# Mutations in a minibinder against a PASTA domain-containing protein

A binder at this site must cover nonpolar patches while satisfying the exposed backbone and charged side chains that lie among them. The target is a PASTA domain-containing protein from Streptomyces atroolivaceus, and the design is a 94-residue minibinder. All structures and binding changes are computed, and none has been checked by experiment.

Target sequence: MEVVDEVTSAGLGLSVRDATSLGRYIPPEMTRAYAVCFTEDKPEYAAIDLFVVPSAESCPAKRGAVVPRPPVPDVTGRTSAEAVALMASTGFQPDRMTAQDEEKPSRRLDSRTARNWRVCSQSPAAGKPFDADEKILMRISADCRTKPKIPSE

Starting binder: MKTIEVKKENPEEFLKIIEEFLEKIIGIEAVVVLYLTESGKWLLQAGTPDPDVSIYSKIKSPNTQELYSPEKGFTIELDLDKKILTIEYDPELQ

This is the structural model for those sequences.
Amino acid sequence: MEVVDEVTSAGLGLSVRDATSLGRYIPPEMTRAYAVCFTEDKPEYAAIDLFVVPSAESCPAKRGAVVPRPPVPDVTGRTSAEAVALMASTGFQPDRMTAQDEEKPSRRLDSRTARNWRVCSQSPAAGKPFDADEKILMRISADCRTKPKIPSE
Amino acid sequence: MKTIEVKKENPEEFLKIIEEFLEKIIGIEAVVVLYLTESGKWLLQAGTPDPDVSIYSKIKSPNTQELYSPEKGFTIELDLDKKILTIEYDPELQ
């Protein structure tokens, strides 16, 4: 995101936030997948706030406008770190996300511990309407070529 | 004000320390990343789901990055050259 370089080169502080009323978590690893809709100068903090939406979405007419919540994204094939980021950008809280070793299902994993493992299946399924109370389960493996395969749903 | 200073050889250890500080001392859930911008500068960044919290990232010099939140009363400085992490915070705001 070119604006990140402009702000940091000016010696200013930078924050990145959701441009809409959804208040979505903007994962730091995925900031390049976002478009800047608005900026706000914070001279009292020597900083600039950036207000963004995912690149596939249109910017709202004004900051904080009410918009529909997007459906559950498809995170199969993504790394565990990317999958957490994409789920969080939809509005799911990270503390409601669990990564499970597909080959050792009783083992729950911290996404940072297995950051580069791939998501083999997910619950809820991609395209399901957002439900803030739903828990996210992702089965992960170093690669998903090992048996068994678990269908996405 | 309290100050924590840590020296580590592996930069990834600093990221874990920052996340633990933010979660356990400040009380916010955050993911911390250190990455190269398109212009080739290191940037230390933190993301949090709390809409009322802003954590600012600043490049003080090519090898010195800063995270700060005036509202939460902390400043974190990472010196990649000296491999020193410095955290300064106000315990009364916590």
């Amino acid at each position: 995101m070119e604006v990140v370089d402009e702000v940091t080169s000016a010696g200013l502080g930078l924050s990145v936030r959701d441009a809409t009323s959804l208040g979505r978590y903007i994962p730091p690893e995925m900031t390049r997948a976002y478009a800047v809709c608005f900026t706000e100068d914070k001279p009292e903090y020597a900083a600039i706030d950036l207000f963004v939406v995912p690149s596939a979405e249109s910017c709202p007419a004004k900051r904080g406008a009410v918009v529909p919540r997007p459906p559950v994204p498809d995170v199969t094939g993504r790394t565990s770190a990317e999958a957490v980021a994409l789920m969080a950008s939809t509005g799911f809280q990270p503390d409601r996300m669990t990564a499970q070793d597909e080959e050792k299902p009783s083992r729950r994993l911290d996404s940072r511990t297995a950051r580069n493992w791939r998501v083999c299946s997910q619950s809820p399924a991609a395209g399901k309407p957002f439900d803030a109370d739903e828990k996210i389960l992702m089965r992960i493996s170093a690669d998903c070529r090992t048996k068994p395969k678990i269908p996405s749903e | 004000m309290k100050t924590i200073e840590v020296k580590k050889e592996n930069p990834e250890e600093f990221l874990k320390i920052i996340e633990e500080f933010l979660e356990k001392i400040i009380g916010i859930e955050a993911v911390v990343v250190l990455y190269l911008t398109e212009s080739g500068k290191w940037l230390l960044q933190a993301g949090t789901p709390d809409p009322d919290v802003s954590i600012y990232s600043k490049i003080k010099s090519p090898n010195t990055q800063e995270l700060y939140s005036p509202e939460k009363g902390f400043t974190i400085e990472l010196d990649l050259d000296k491999k020193i992490l410095t955290i300064e915070y106000d315990p009364e705001l916590q």

Each round mutates the parent sequence, the best design so far. Residues belong to the binder unless marked as the target's.

## Round 1: Leu15 to Phe, Leu36 to Ala

With Leu15 to Phe and Leu36 to Ala, predicted association is on par with the parent sequence. Leu15 in helix 1 only grazes target Arg112, and Phe makes no lasting contact. Position 36 in strand 2 engages the target in neither form. Mutations that tie, like these, are not carried forward.

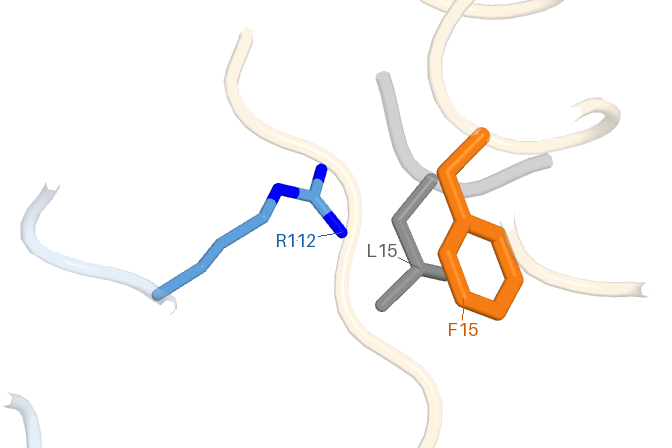
Leu15 to Phe near target Arg112, with the old side chain gray, the new one orange and the target blue. Throughout, dashed lines are the polar contacts of just the one model drawn; some don't hold up in repeat predictions, and the text doesn't count them.

## Round 2: Val31 to Phe, Pro49 to Ser

Against the parent sequence, Val31 to Phe with Pro49 to Ser is predicted to tie. The larger Phe31 in strand 2 rests against target Tyr25 and Arg112, while loop residue 49 stays on target Tyr25. The added packing brings no evident net benefit.

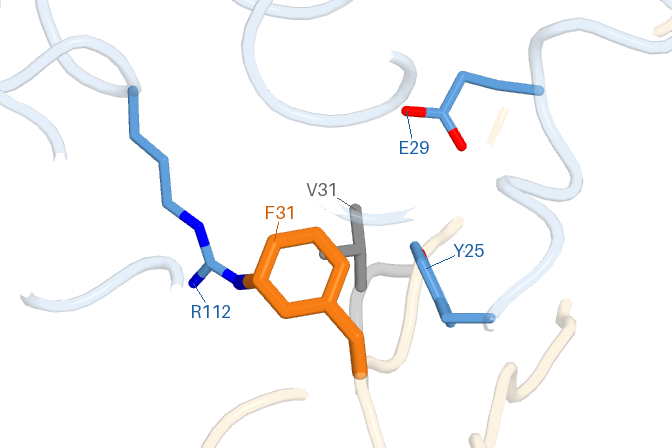
Val31 to Phe, with target Tyr25, Glu29 and Arg112.

## Round 3: Leu36 to Ser, Tyr68 to Phe

Leu36 to Ser with Tyr68 to Phe is a predicted wash. Position 36 remains unengaged. Removing the hydroxyl of Tyr68 in strand 5 eliminates hydrogen bonds to the backbone of target Tyr45 and Ala46, and Glu71 releases target Tyr45. These interactions appear dispensable here.

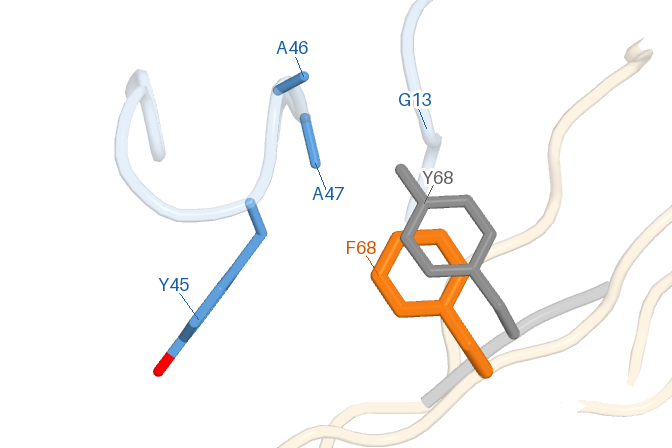
Tyr68 to Phe, with target Gly13, Tyr45 and Ala46.

## Round 4: Glu38 to Asp

With Glu38 to Asp, the binder is expected to bind much as before. The shorter loop residue escapes the like charge of target Asp5 and pairs with target Arg32, but loses a hydrogen bond to the backbone of target Met1. The effects may cancel.

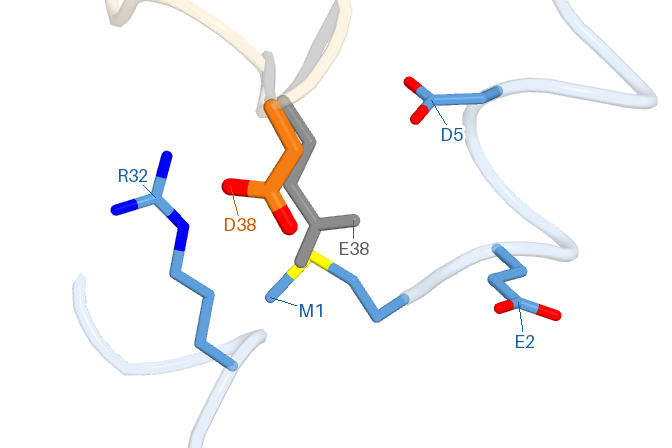
Glu38 to Asp, with target Met1, Asp5 and Arg32.

## Round 5: Ile55 to Leu

The Ile55 to Leu variant's modelled grip is no tighter or looser than before. Both isomers merely brush target Leu14 and Ser15 from a loop, so their branching probably matters little.

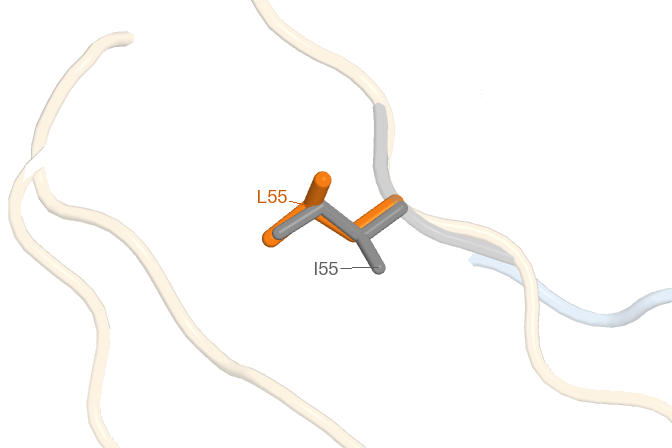
Ile55 to Leu, with no target residue near enough to draw.

## Round 6: Ser39 to Ala

For Ser39 to Ala, computed association matches the parent sequence. This loop residue trades its side-chain hydrogen bond to target Asp5 for packing, while its backbone bond persists, which may make the hydroxyl expendable.

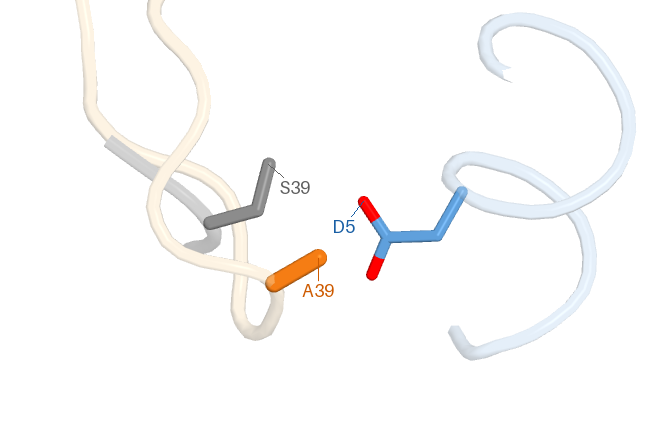
Ser39 to Ala, with target Asp5.

## Round 7: Gly47 to Leu, Ser57 to Phe

Gly47 to Leu with Ser57 to Phe ties on predicted binding. Leu47 in strand 3 covers target Tyr25 and Pro28. Phe57 in strand 4 keeps the backbone pairing with target Leu14 and lies against target Leu14 and Val16. Losses elsewhere, including the bond from Thr37 to target Asp5, may offset this.

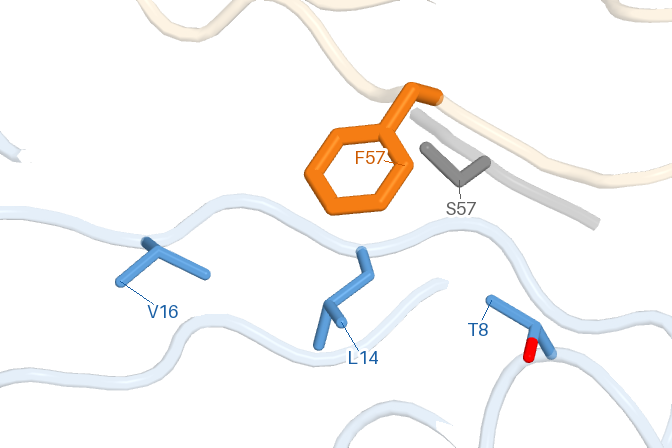
Ser57 to Phe, with target Thr8, Leu14 and Val16.

## Round 8: Val31 to Met, Tyr68 to Trp

Val31 to Met with Tyr68 to Trp is computed to be neutral. Met31 gains packing and a backbone hydrogen bond with target Tyr25. Trp68 still meets target Gly13 but forfeits the bonds to target Tyr45 and Ala46, possibly an even trade.

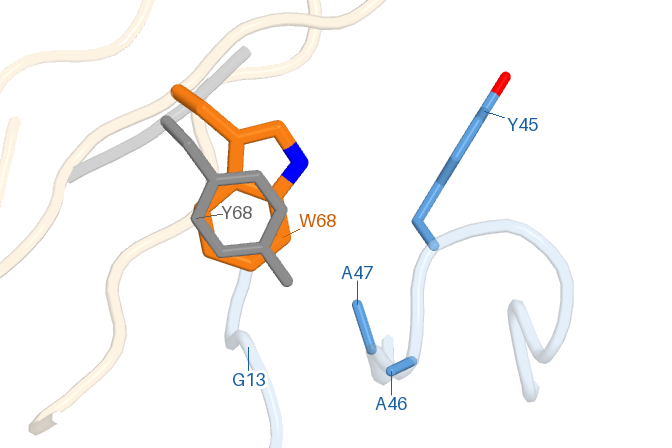
Tyr68 to Trp, with target Gly13, Tyr45 and Ala46.

## Round 9: Tyr56 to Leu

With Tyr56 to Leu, the binder is predicted to bind less avidly, and the mutation is dropped. Tyr56 in strand 4 spans target Gly13, Leu14, Ser15, Tyr45 and Ala47 and hydrogen-bonds to target Asp49. Leu loses target Gly13 and Asp49, suggesting that it fills this patch less well than a flat ring.

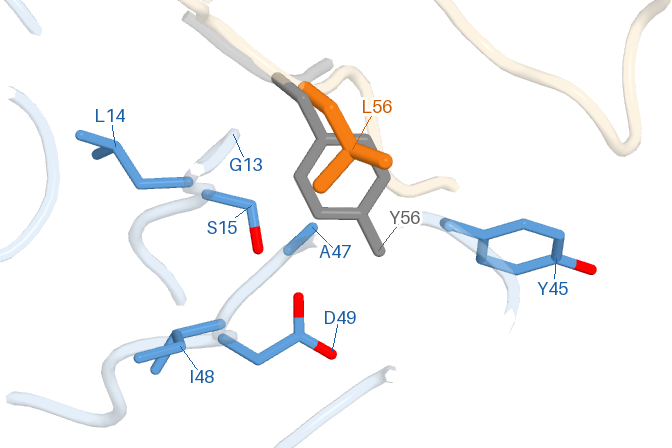
Tyr56 to Leu, with target Gly13, Leu14, Tyr45 and Asp49.

## Round 10: Leu15 to Val

The Leu15 to Val variant's predicted grip is essentially unchanged. The smaller side chain gives up a marginal contact with target Arg112, and Thr37 loses its bond to target Asp5. Position 15 again looks peripheral.

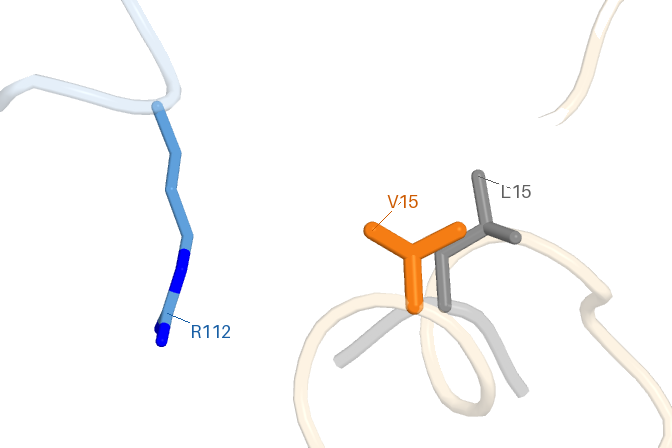
Leu15 to Val, with target Arg112.

## Round 11: Lys16 to Met, Pro49 to Thr

With Lys16 to Met and Pro49 to Thr, predicted association is favored over the parent sequence, and both are kept. Met16 in helix 1 loses the lysine's faint contact with target Arg112. Thr49 stays on target Tyr25, reaches target Pro94 and hydrogen-bonds to target Gln93, which proline's side chain cannot do. Glu38 also gains a salt bridge to target Arg32. The new direct contacts are at position 49, but neither mutation is tested alone.

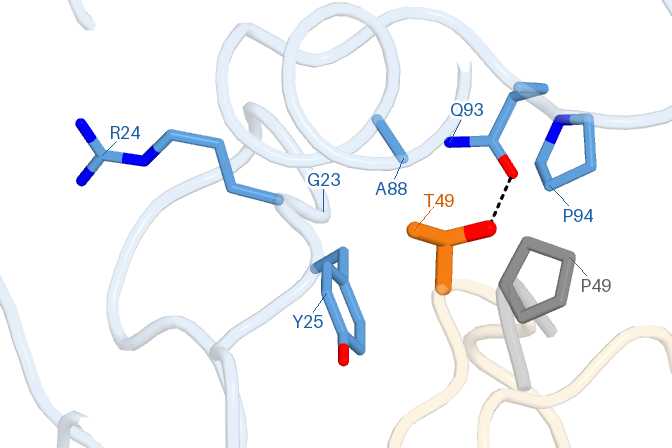
Pro49 to Thr, with target Tyr25, Gln93 and Pro94.

## Round 12: Gln45 to Ile, Ser57 to Asn

Gln45 to Ile with Ser57 to Asn loses on predicted binding, so the parent sequence stands. Position 45 in strand 3 still contacts target Pro28, and position 57 still pairs with target Leu14. Thr37 and Ser39 lose hydrogen bonds to target Asp5, but contacts at the mutated positions do not explain the decline.

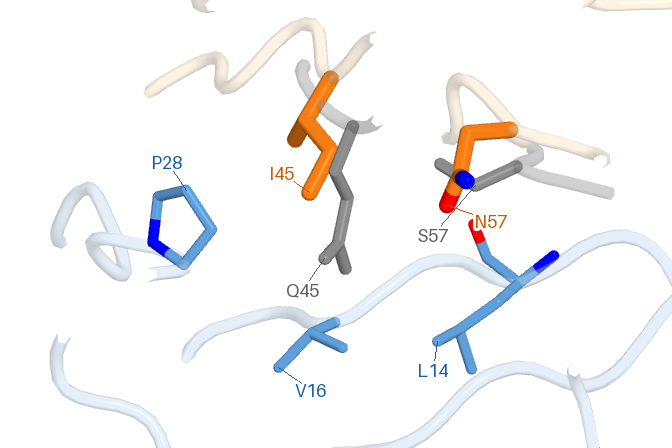
Ser57 to Asn and Gln45 to Ile, with target Leu14, Val16 and Pro28.

## Round 13: Ser57 to Gly

Ser57 to Gly is a predicted improvement and joins the parent sequence. The backbone pairing with target Leu14 remains, Gln45 gains a hydrogen bond to that residue's backbone, and Lys58 settles on target Gly11 and Leu12. Removing the side chain may let its neighbors fit the target's strand edge more closely.

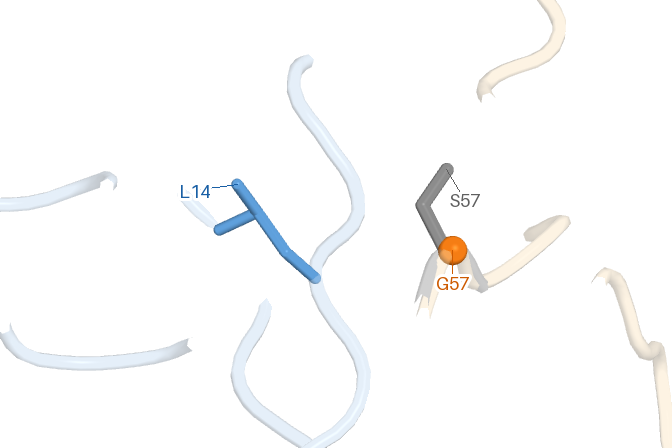
Ser57 to Gly, with target Leu14.

## Round 14: Glu29 to Ile, Gly57 to Tyr

With Glu29 to Ile and Gly57 to Tyr, the binder is expected to bind less avidly, and neither is kept. Loop residue Ile29 meets target Pro94 and Asp95, and Tyr57 leans on target Leu14. However, Thr37 and Glu38 lose their hydrogen bonds to target Asp5 and Met1, respectively. Either mutation could be responsible.

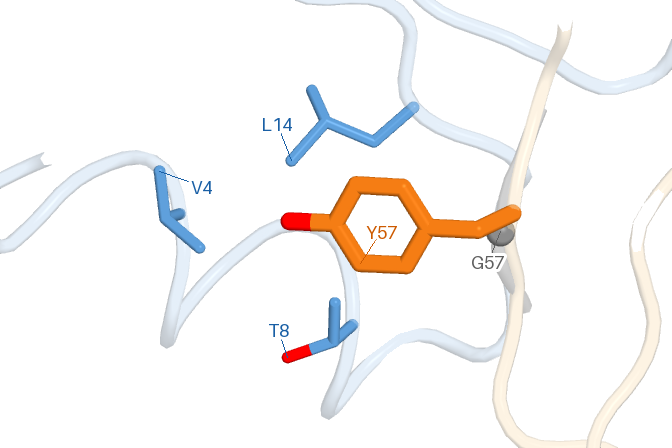
Gly57 to Tyr, with target Val4, Thr8 and Leu14.

## Round 15: Tyr56 to Phe, Gly57 to Ser

With Tyr56 to Phe and Gly57 to Ser, the modelled grip is about the same, so the parent sequence stands. Phe56 preserves the ring's packing without bonding to target Asp49, which Ser54 now engages. Gln45 loses its bond to target Leu14. The ring appears to matter more than its hydroxyl.

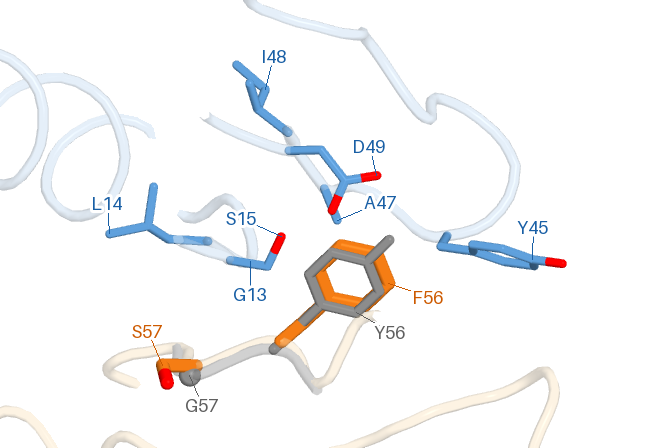
Tyr56 to Phe and Gly57 to Ser, with target Leu14, Tyr45 and Asp49.

## Round 16: Tyr56 to Ile, Gly57 to Ser

For Tyr56 to Ile with Gly57 to Ser, predicted association is strongly disfavored relative to the parent sequence, and both are discarded. Ile56 fails to reach target Ser15 and Asp49, and Leu43 leaves target Thr8. This variant differs from the previous one only in having Ile rather than Phe, which points to a need for an aromatic ring.

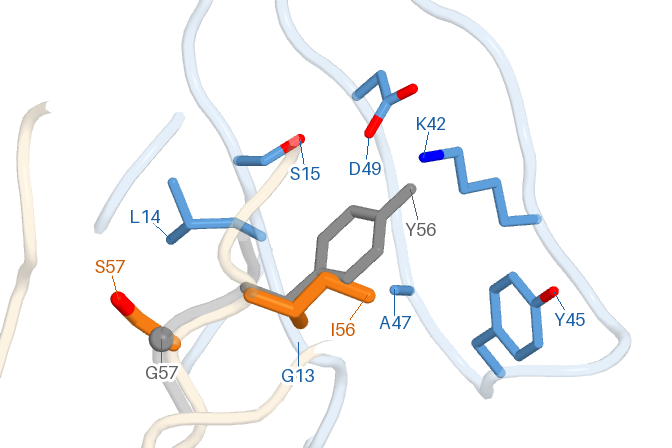
Tyr56 to Ile and Gly57 to Ser, with target Leu14, Ser15, Tyr45 and Asp49.

## Round 17: Val31 to Asn, Lys41 to Arg

Against the parent sequence, Val31 to Asn with Lys41 to Arg wins on predicted binding, and both are kept. Asn31 adds a hydrogen bond to target Tyr25 and contact with target Pro94. In strand 3, where Lys41 only skims target Ser9, Arg bonds to it and lies along target Thr8. Binder Glu29 gains a salt bridge to target Arg96, while Glu23 loses one to target Arg112. Both new side chains offer extra hydrogen-bond donors, but their contributions cannot be separated.

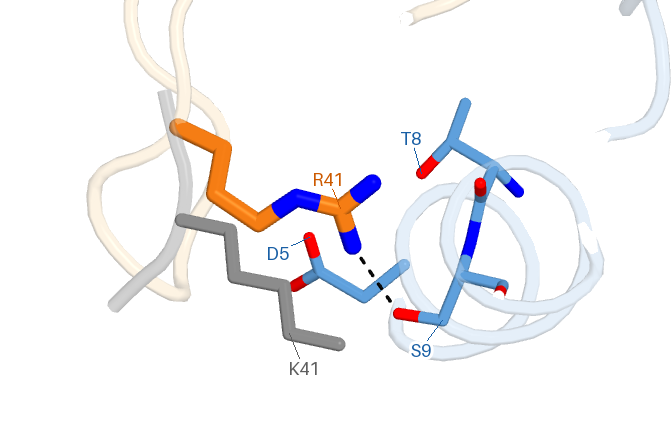
Lys41 to Arg, with target Asp5, Thr8 and Ser9.

## The resulting design

The best design carries Lys16 to Met, Val31 to Asn, Lys41 to Arg, Pro49 to Thr and Ser57 to Gly. Its predicted binding is far better than the starting binder's, and its interface is modelled with confidence.

Final binder: MKTIEVKKENPEEFLMIIEEFLEKIIGIEANVVLYLTESGRWLLQAGTTDPDVSIYGKIKSPNTQELYSPEKGFTIELDLDKKILTIEYDPELQ

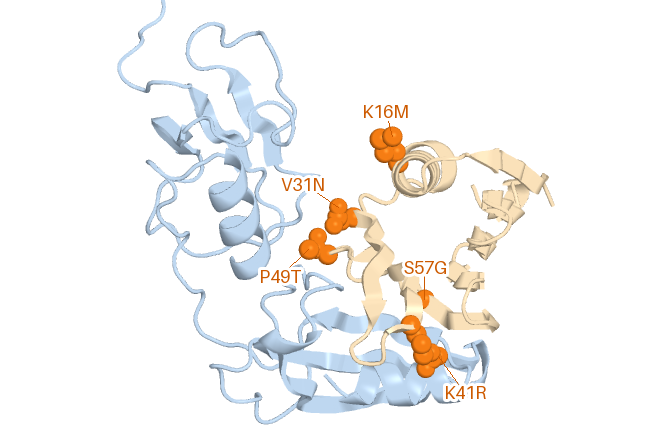
The final complex, with the target pale blue, the binder pale orange and mutated side chains as orange spheres.

## What this target wants from a binder

The predictions favor an interface centered on strand 4. Position 56 needs an aromatic ring, Tyr or Phe, across the target's strand surface around Leu14 and Ala47. Position 57 pairs with target Leu14 through its backbone, and Gly improves on Ser when changed alone.

Around this center, the predictions favor side chains that both pack and hydrogen-bond: Asn31 and Thr49 near target Tyr25, Gln93 and Pro94, and Arg41 at target Thr8 and Ser9. Each is supported only as part of a pair of mutations.

The clearest choices to avoid are Leu and Ile at position 56. Asn and Tyr at position 57 also merit caution, although each loses alongside another mutation. Added nonpolar bulk at positions 31 and 47 brings no predicted gain in the combinations tried, and the substitutions at 15, 36, 38, 39, 55 and 68 appear tolerated without helping.